Designing an antibody Fv against an HTH cro/C1-type domain-containing protein

A lone phenylalanine is the only aromatic residue in this mostly helical site, where it sits among alanines, leucines and many polar side chains. The target is an HTH cro/C1-type domain-containing protein from Bacillota, possibly just one domain of it. Every structure and every effect on binding here came from a prediction model's assessment, and none was measured.

Target sequence: MIKKNTDIRKAAKDSGVFLWEIADKLGVSEPTVNRYLRKEMSDNQKAKFFAAIEQVKLEHQAETAND

Starting Fv: VH: QVQLPESGPRLVKPSETLSLTCSVSGESVITDNVARTWIRQHPGKGLEWIGNIDYERITSYSPSLKTRLTISIDTSKNQFYLRLNSATAADTAVYYCARALFLKLSKGRPRYIIQVWGQGTTVTVSS VL: DIVMTQSPLSLPVTPGEPASISCRSSQSLVDDDDGGLPDWYLQKPGQSPQLLIYLNSIRSSGVPDRFSGSGSGTYFTLKISRVEAEDVGVYYCMQSHRTPLTFGQGTKVEIK

Predicted complex (target, then binder):
Amino acid sequence: MIKKNTDIRKAAKDSGVFLWEIADKLGVSEPTVNRYLRKEMSDNQKAKFFAAIEQVKLEHQAETAND
Amino acid sequence: QVQLPESGPRLVKPSETLSLTCSVSGESVITDNVARTWIRQHPGKGLEWIGNIDYERITSYSPSLKTRLTISIDTSKNQFYLRLNSATAADTAVYYCARALFLKLSKGRPRYIIQVWGQGTTVTVSS
Amino acid sequence: DIVMTQSPLSLPVTPGEPASISCRSSQSLVDDDDGGLPDWYLQKPGQSPQLLIYLNSIRSSGVPDRFSGSGSGTYFTLKISRVEAEDVGVYYCMQSHRTPLTFGQGTKVEIK
């Protein structure tokens, strides 16, 4: 069975970003994020997911810099 | 956290080259999915995009400045630069360097989101 | 080049009341019906610009929920549900769908 949105899933995994963190940035629930990921998203929707992932990465870097 | 102080001469004579440095701290100047960006703001006016250099060192320049403009990266100093040749009074502005998220998309053109701005440096080109 | 046209250019407000700023692109930002995803920046007096809303509707970190963005096609709106004194400054919309990246002219929000 082929999973959809493998580019998003890989970006999240490689960045150590959990789906609930993406959901938080997008202002939706985690089940809603899972529903989005079941069908190949448009470029506009993928841009929102990629931006959320990168924003979480930036926040993680700021947290470690304050150690 | 990422910081982007700009530096360089505050006064440039007409016909000379305007040169600015952005020092990047908190991350490598070559960071995946990041483009290094210059924006300027003329006195009493709005924002004008100058150009980007991305993490693969590919540049994108404003057409109005392209013939005079060079943006480059130095990884050993963790800096990126703006050079604008043949300065005129019209180049007087506050210059910002910035961190732009660079989103490559499968079907569309890449998108840029300017996440972090430097404090800005004023450059006057005095005739 | 895509021209981003803001309205109004000056917006005097009373604290506690709503405010709305529009931004119109001179052509479609995308090739389909999905609409454009502009960004919004705020430049408070004496400060550098800061990211407020990205991709049309997503608030940047630390941005209060009284700020919202919406729109489709060529017409986009930033709304402030209840203006506070700290919201004064110049608001810019920006598109990055096509090079060159272009900003609106700015909307100066100030207290009446």
């Amino acid at each position: 069975m082929i999973k959809k949105n493998t580019d998003i899933r890989k970006a999240a995994k490689d960045s150590g970003v959990f789906l609930w963190e993406i959901a938080d940035k997008l202002g939706v629930s985690e089940p809603t994020v899972n529903r989005y990921l079941r069908k190949e998203m448009s470029d506009n929707q993928k841009a929102k997911f990629f931006a959320a992932i990168e924003q979480v990465k930036l926040e993680h870097q700021a947290e470690t810099a304050n150690d | 956290q990422v910081q982007l102080p700009e530096s360089g001469p505050r006064l440039v004579k007409p016909s000379e080259t305007l040169s600015l440095t952005c020092s990047v701290s908190g991350e490598s100047v070559i960071t995946d999915n990041v483009a290094r960006t210059w924006i300027r703001q003329h006195p009493g006016k709005g924002l004008e995009w100058i150009g980007n250099i991305d993490y693969e060192r590919i540049t994108s320049y404003s057409p109005s400045l392209k013939t005079r403009l060079t943006i480059s990266i130095d990884t050993s100093k963790n800096q990126f630069y703006l050079r604008l040749n043949s300065a005129t009074a019209a180049d007087t502005a506050v210059y910002y360097c910035a961190r732009a998220l660079f989103l490559k998309l499968s079907k569309g053109r890449p998108r840029y989101i300017i996440q972090v701005w430097g404090q800005g440096t004023t450059v006057t080109v005095s005739s | 080049d895509i021209v981003m046209t803001q309205s109004p250019l000056s917006l005097p407000v009373t604290p506690g009341e709503p405010a709305s700023i529009s931004c119109r692109s001179s052509q479609s930002l995308v090739d389909d019906d999905d609409g454009g995803l502009p960004d919004w920046y705020l430049q408070k007096p004496g400060q550098s610009p800061q990211l407020l809303i990205y991709l049309n509707s997503i608030r940047s970190s630390g941005v209060p929920d009284r700020f919202s963005g919406s729109g489709s096609g060529t017409y986009f709106t930033l709304k402030i549900s209840r203006v506070e004194a700290e919201d004064v400054g110049v608001y810019y919309c920006m598109q990055s769908h096509r090079t060159p990246l272009t900003f609106g002219q700015g909307t100066k929000v100030e207290i009446k």

Binder residues are marked VH or VL, and unmarked residues are the target's. Numbering is sequential along each chain, not an antibody scheme. In the starting design, which was the first running best, CDR-H3 lay along the helix from Asp43 to Glu54, while VL reached Leu26, Asn44, Lys48, Ala51 and Glu59.

Now, when it came to the first trial, VH Gln115 to Met in CDR-H3 with VL Gly35 to Ser in CDR-L1, predicted binding got far better. The glutamine had only grazed Gln55 and Leu58, whereas methionine packed against both, plus Ala51 and Glu54. Its flexible, nonpolar chain plausibly suited that helix face. VL Ser35 lost the glycine's backbone hydrogen bond to Asn44, and VH Arg99 gained a salt bridge to Glu54. The credit could not be divided, and both mutations were carried forward.

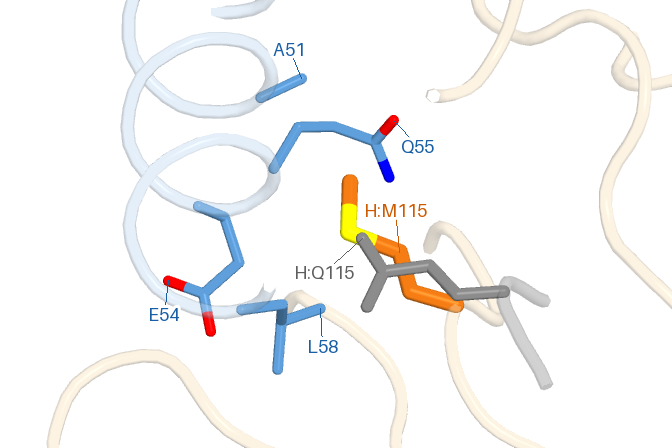
VH Gln115 to Met beside Ala51, Glu54, Gln55 and Leu58, with the old side chain gray, the new one orange and target residues blue. Only one of the repeated predictions is pictured each time, with dashes for its possible hydrogen bonds; the text counts only contacts that most of the models share.

VH Met115 to Tyr, compared with the running best, produced far looser predicted binding. Tyrosine kept most of the packing and hydrogen-bonded to the Ala51 backbone, while Gln55 traded its bonds with VL Ser60 and VL Ser61 for one with VL Tyr54. The contacts did not readily explain the drop, though a rigid ring may have fitted poorly.

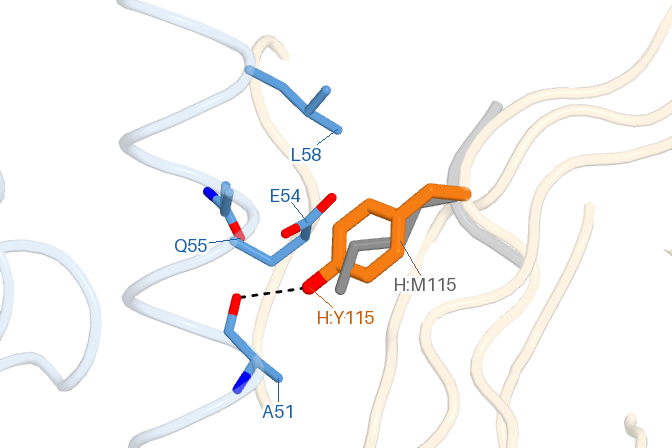
VH Met115 to Tyr beside Ala51, Glu54, Gln55 and Leu58.

The short version for VH Arg99 to Tyr in CDR-H3 with VL Ser35 to Thr: far worse predicted binding. The arginine had paired with Glu54, despite the like charge of nearby Lys57, and the serine had hardly reached Asn44. The variant could not be placed reliably. Losing the salt bridge was a plausible cause.

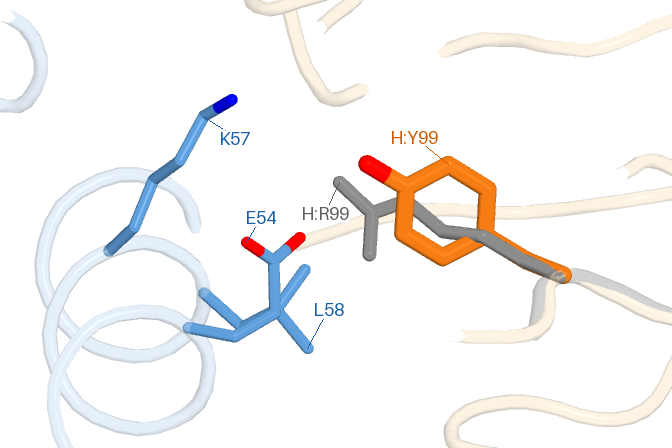
VH Arg99 to Tyr, overlaid on the earlier pose, near Glu54, Lys57 and Leu58.

Predicted affinity following VH Arg111 to Ile in CDR-H3 with VL Ser35 to Thr was roughly maintained. Isoleucine gave up the arginine's hydrogen bond to Asn44 and only brushed Ala47, while threonine packed against Asp43. Losses and gains may have cancelled, and neither mutation was kept. Threonine was tolerated here, which pointed to VH Arg99 as the previous trial's problem.

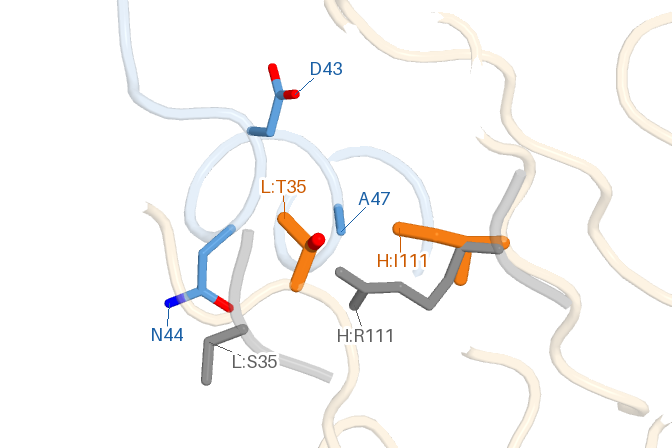
VH Arg111 to Ile and VL Ser35 to Thr near Asp43, Asn44 and Ala47.

When it came to VH Asp32 to Ser in CDR-H1 with VH Lys107 to Ser in CDR-H3, predicted binding stayed about where it was. VH position 32 had no steady contact either way. VH position 107 lost its backbone hydrogen bond to Asp43, leaving only a faint touch. Neither original side chain seemed essential, and the running best stood.

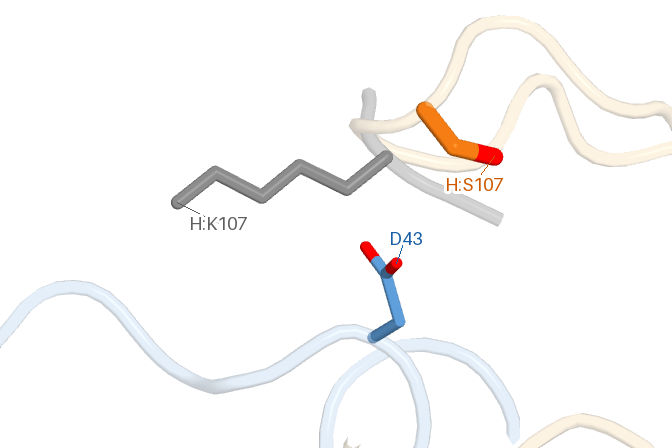
VH Lys107 to Ser beside Asp43.

VH Arg99 to Phe, compared with the running best, produced far looser predicted binding. No dependable pose emerged. This single mutation isolated the arginine, and the likely explanation was that an uncharged ring could not replace its pairing with Glu54.

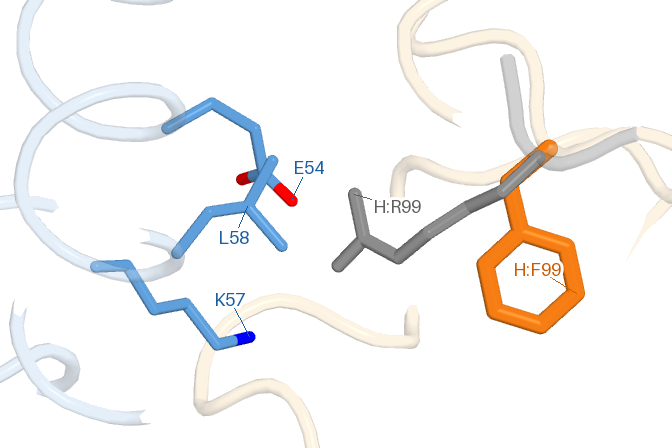
VH Arg99 to Phe, overlaid on the earlier pose, near Glu54, Lys57 and Leu58.

The short version for VL Leu55 to Phe in CDR-L2: likely worse binding. Both residues packed against Ala47 and Lys48, but VH Leu105 lost touch with Phe50 and VH Arg111 lost its bond to Asn44. The larger ring may have disturbed CDR-H3 without gaining new partners.

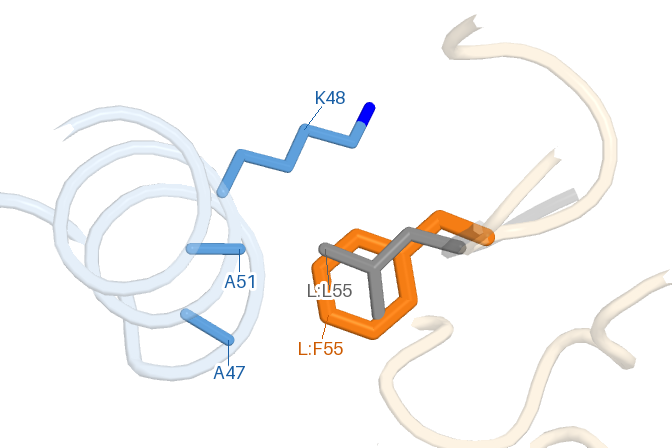
VL Leu55 to Phe beside Ala47, Lys48 and Ala51.

Predicted affinity following VH Leu101 to Met in CDR-H3 with VH Met115 to Lys decreased sharply. Both original residues had packed against Ala51 and Glu54, so that patch was altered from two sides at once. With no trustworthy pose, neither mutation could be singled out.

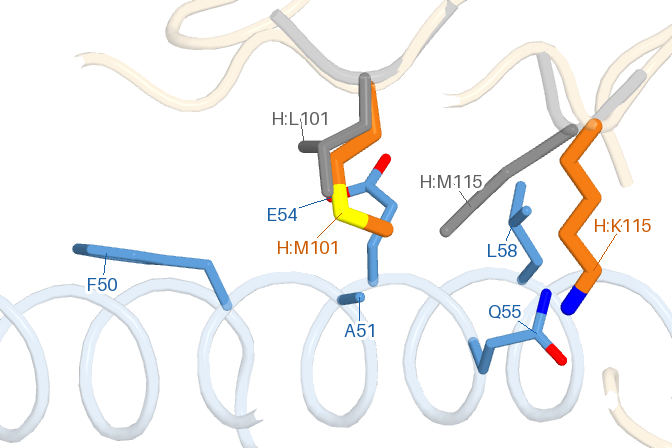
VH Leu101 to Met and VH Met115 to Lys, overlaid on the earlier pose, near Phe50, Ala51, Glu54, Gln55 and Leu58.

When it came to VH Met115 to Arg, predicted binding got better, and this became the running best. Arginine gave up the Leu58 contact but still packed against Glu54 and Gln55, adding a salt bridge to Glu54 and a hydrogen bond to the Ala51 backbone. Tyrosine had also made that backbone bond, so charge on a flexible chain was the likelier advantage. The lysine variant, with its second mutation, left open whether charge alone would do.

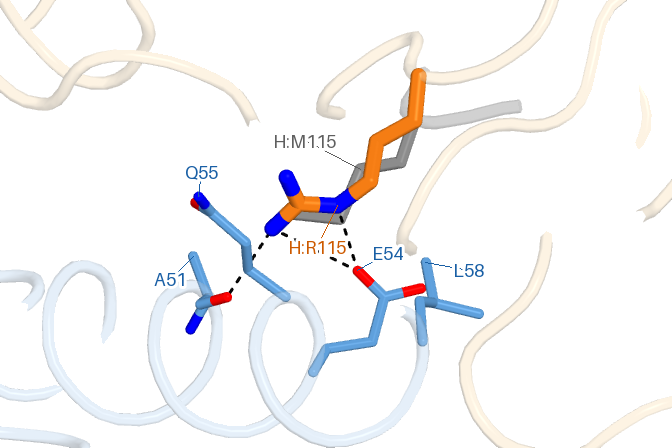
VH Met115 to Arg beside Ala51, Glu54, Gln55 and Leu58.

VH Leu103 to Tyr in CDR-H3 with VL Leu37 to Phe in CDR-L1, compared with the running best, produced far looser predicted binding. Tyrosine kept the leucine's contacts with Ala47 and Phe50, but phenylalanine lost Lys48 and scarcely reached Asn44. The pose shifted, and CDR-H3 lost hydrogen bonds to Asp43 and Asn44. Either ring may have been too bulky.

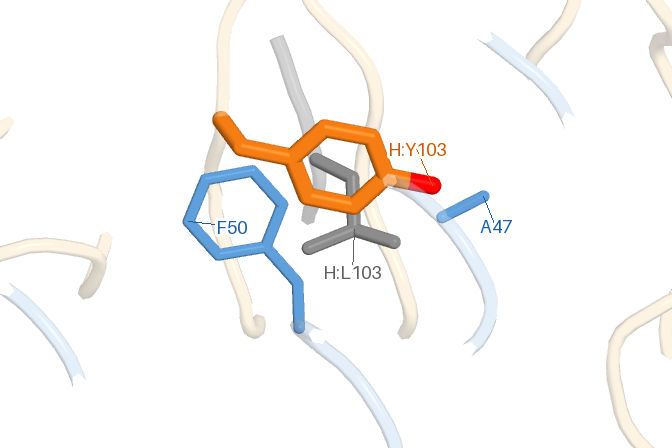
VH Leu103 to Tyr beside Ala47 and Phe50.

The short version for VH Leu101 to Phe with VH Arg111 to Tyr: likely better binding. Phenylalanine kept Ala51 and Glu54 and also reached Phe50, offering ring-to-ring packing. Where arginine had only bonded to Asn44, tyrosine kept that bond, added bonds to the Asp43 and Asn44 backbone, and packed against Asn44 and Ala47. Together these apparently outweighed the bonds lost from VH Lys107, VH Gly108 and VL Asp34. Both mutations were carried forward.

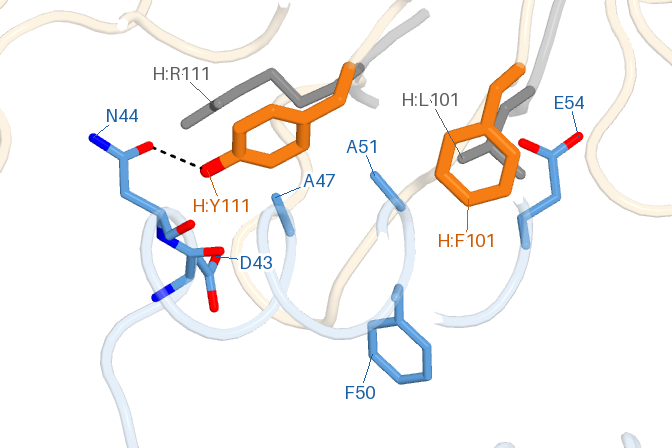
VH Leu101 to Phe and VH Arg111 to Tyr near Asp43, Asn44, Ala47, Phe50, Ala51 and Glu54.

Predicted affinity following VH Leu103 to Asn with VL Ser60 to Thr in CDR-L2 decreased steeply. Asparagine still touched Phe50 but lost Ala47, and VH Tyr111 lost its hydrogen bonds to Asp43 and Asn44. VL position 60 only skimmed Gln55 either way, so I would suspect the polar amide in a nonpolar patch.

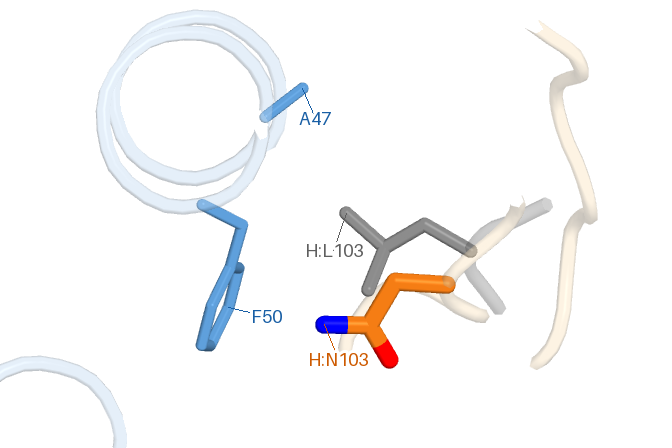
VH Leu103 to Asn beside Ala47 and Phe50.

When it came to VH Leu103 to Val with VL Asp34 to Asn in CDR-L1, predicted binding got far worse. Valine also kept Phe50 and lost Ala47, and the VH Tyr111 bonds vanished again. VL Asn34 dropped the aspartate's packing against Asn44. The repeat suggested that leucine's reach mattered at VH position 103, although no trial changed it alone.

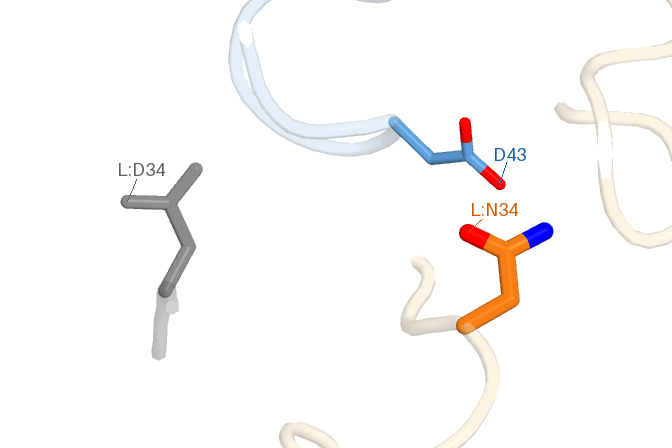
VL Asp34 to Asn near Asp43, with the old binder overlaid on the new pose.

VL Leu37 to Lys with VL Tyr54 to His in the framework, compared with the running best, produced far looser predicted binding. The leucine had packed against Asn44, while the tyrosine had covered Ala51 and Gln55 and hydrogen-bonded to the latter. The variant found no convincing pose. A positive charge near Lys48 or a shorter ring could each have been responsible.

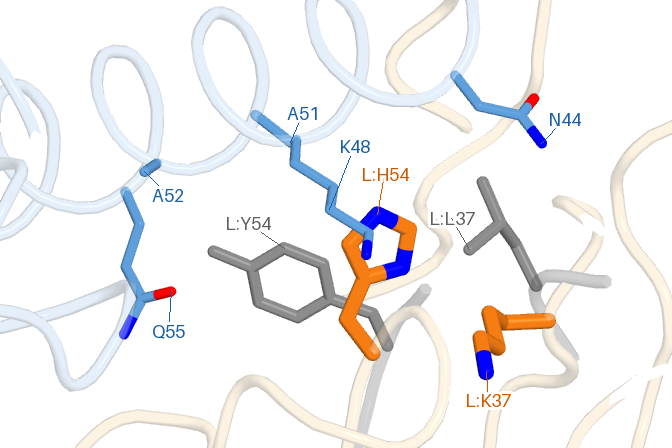
VL Leu37 to Lys and VL Tyr54 to His, overlaid on the earlier pose, near Asn44, Lys48, Ala51, Ala52 and Gln55.

The short version for VH Arg99 to Leu: far worse predicted binding. As with both aromatic replacements, the pose became uncertain. That suggested the missing charge mattered more than ring bulk, even with VH Arg115 available to pair with Glu54.

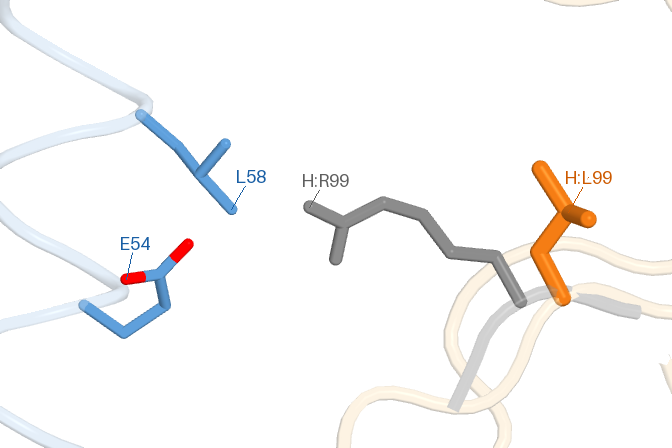
VH Arg99 to Leu near Glu54 and Leu58.

Predicted affinity following VH Phe101 to Leu with VH Arg115 to Gln, both returns to starting residues, decreased greatly. Leucine lost Phe50, and glutamine lost the Glu54 salt bridge and Ala51 backbone bond, retaining only glancing contacts. New contacts from VH Leu105 and VH Ser106 evidently did not compensate.

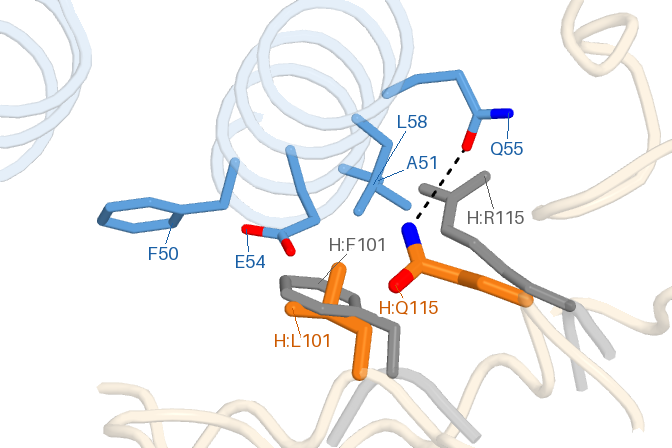
VH Phe101 to Leu and VH Arg115 to Gln near Phe50, Ala51, Glu54, Gln55 and Leu58.

When it came to VL Asp34 to Tyr with VL Leu55 to Gln, predicted binding got far worse. The Fv took a different pose, with tyrosine against Leu58 and Glu59, far along the helix from the aspartate's partner Asn44. Glutamine left Ala47 and Lys48 and just grazed Glu54. Losing leucine's nonpolar packing may have contributed, but the two effects could not be separated.

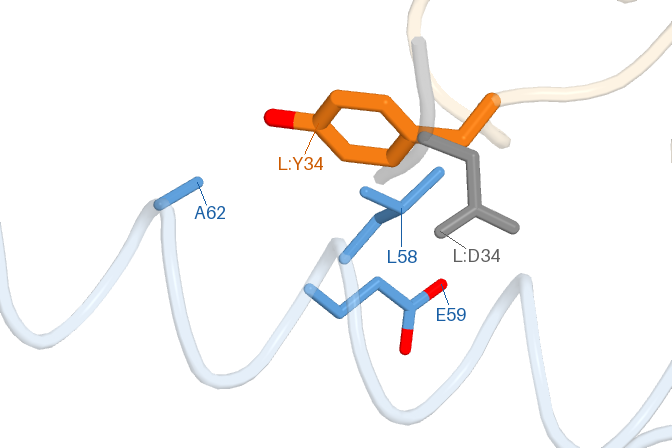
VL Asp34 to Tyr near Leu58, Glu59 and Ala62, with the old binder overlaid on the new pose.

The overall best came from the eleventh trial and carried VH Leu101 to Phe, VH Arg111 to Tyr, VH Gln115 to Arg and VL Gly35 to Ser. Its interface was modelled with confidence, and its predicted binding was far better than at the start.

Final Fv: VH: QVQLPESGPRLVKPSETLSLTCSVSGESVITDNVARTWIRQHPGKGLEWIGNIDYERITSYSPSLKTRLTISIDTSKNQFYLRLNSATAADTAVYYCARAFFLKLSKGRPYYIIRVWGQGTTVTVSS VL: DIVMTQSPLSLPVTPGEPASISCRSSQSLVDDDDSGLPDWYLQKPGQSPQLLIYLNSIRSSGVPDRFSGSGSGTYFTLKISRVEAEDVGVYYCMQSHRTPLTFGQGTKVEIK

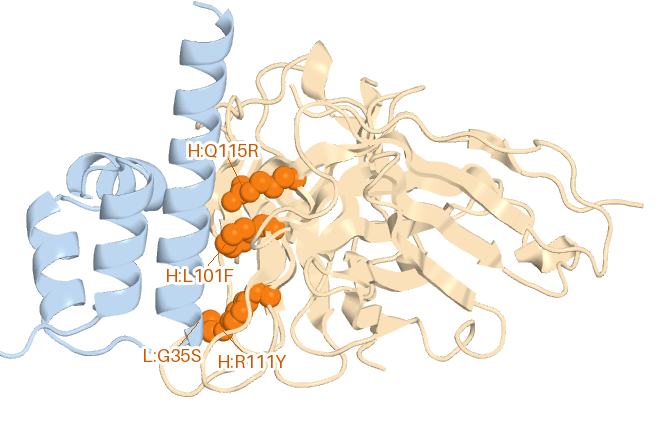
The final complex, with the target pale blue, the binder pale orange and side chains that differ from the start as orange spheres.

For this target, the predictions favored arginines at VH 99 and VH 115 to pair with Glu54, and nonpolar cover for Ala47, Phe50 and Ala51 from VH Phe101, VH Leu103 and VL Leu55. At Asp43 and Asn44, the favored design used VH Tyr111 for both hydrogen bonding and packing, with VL Asp34, VL Ser35 and VL Leu37 around Asn44. VL Tyr54 supplied a ring and a hydrogen bond at Gln55. The predictions argued most clearly against uncharged replacements at VH 99, tyrosine at VH 115 and phenylalanine at VL 55. Less certainly, because those mutations came in pairs, they also disfavored replacing VH Leu103, VL Leu37 or VL Tyr54.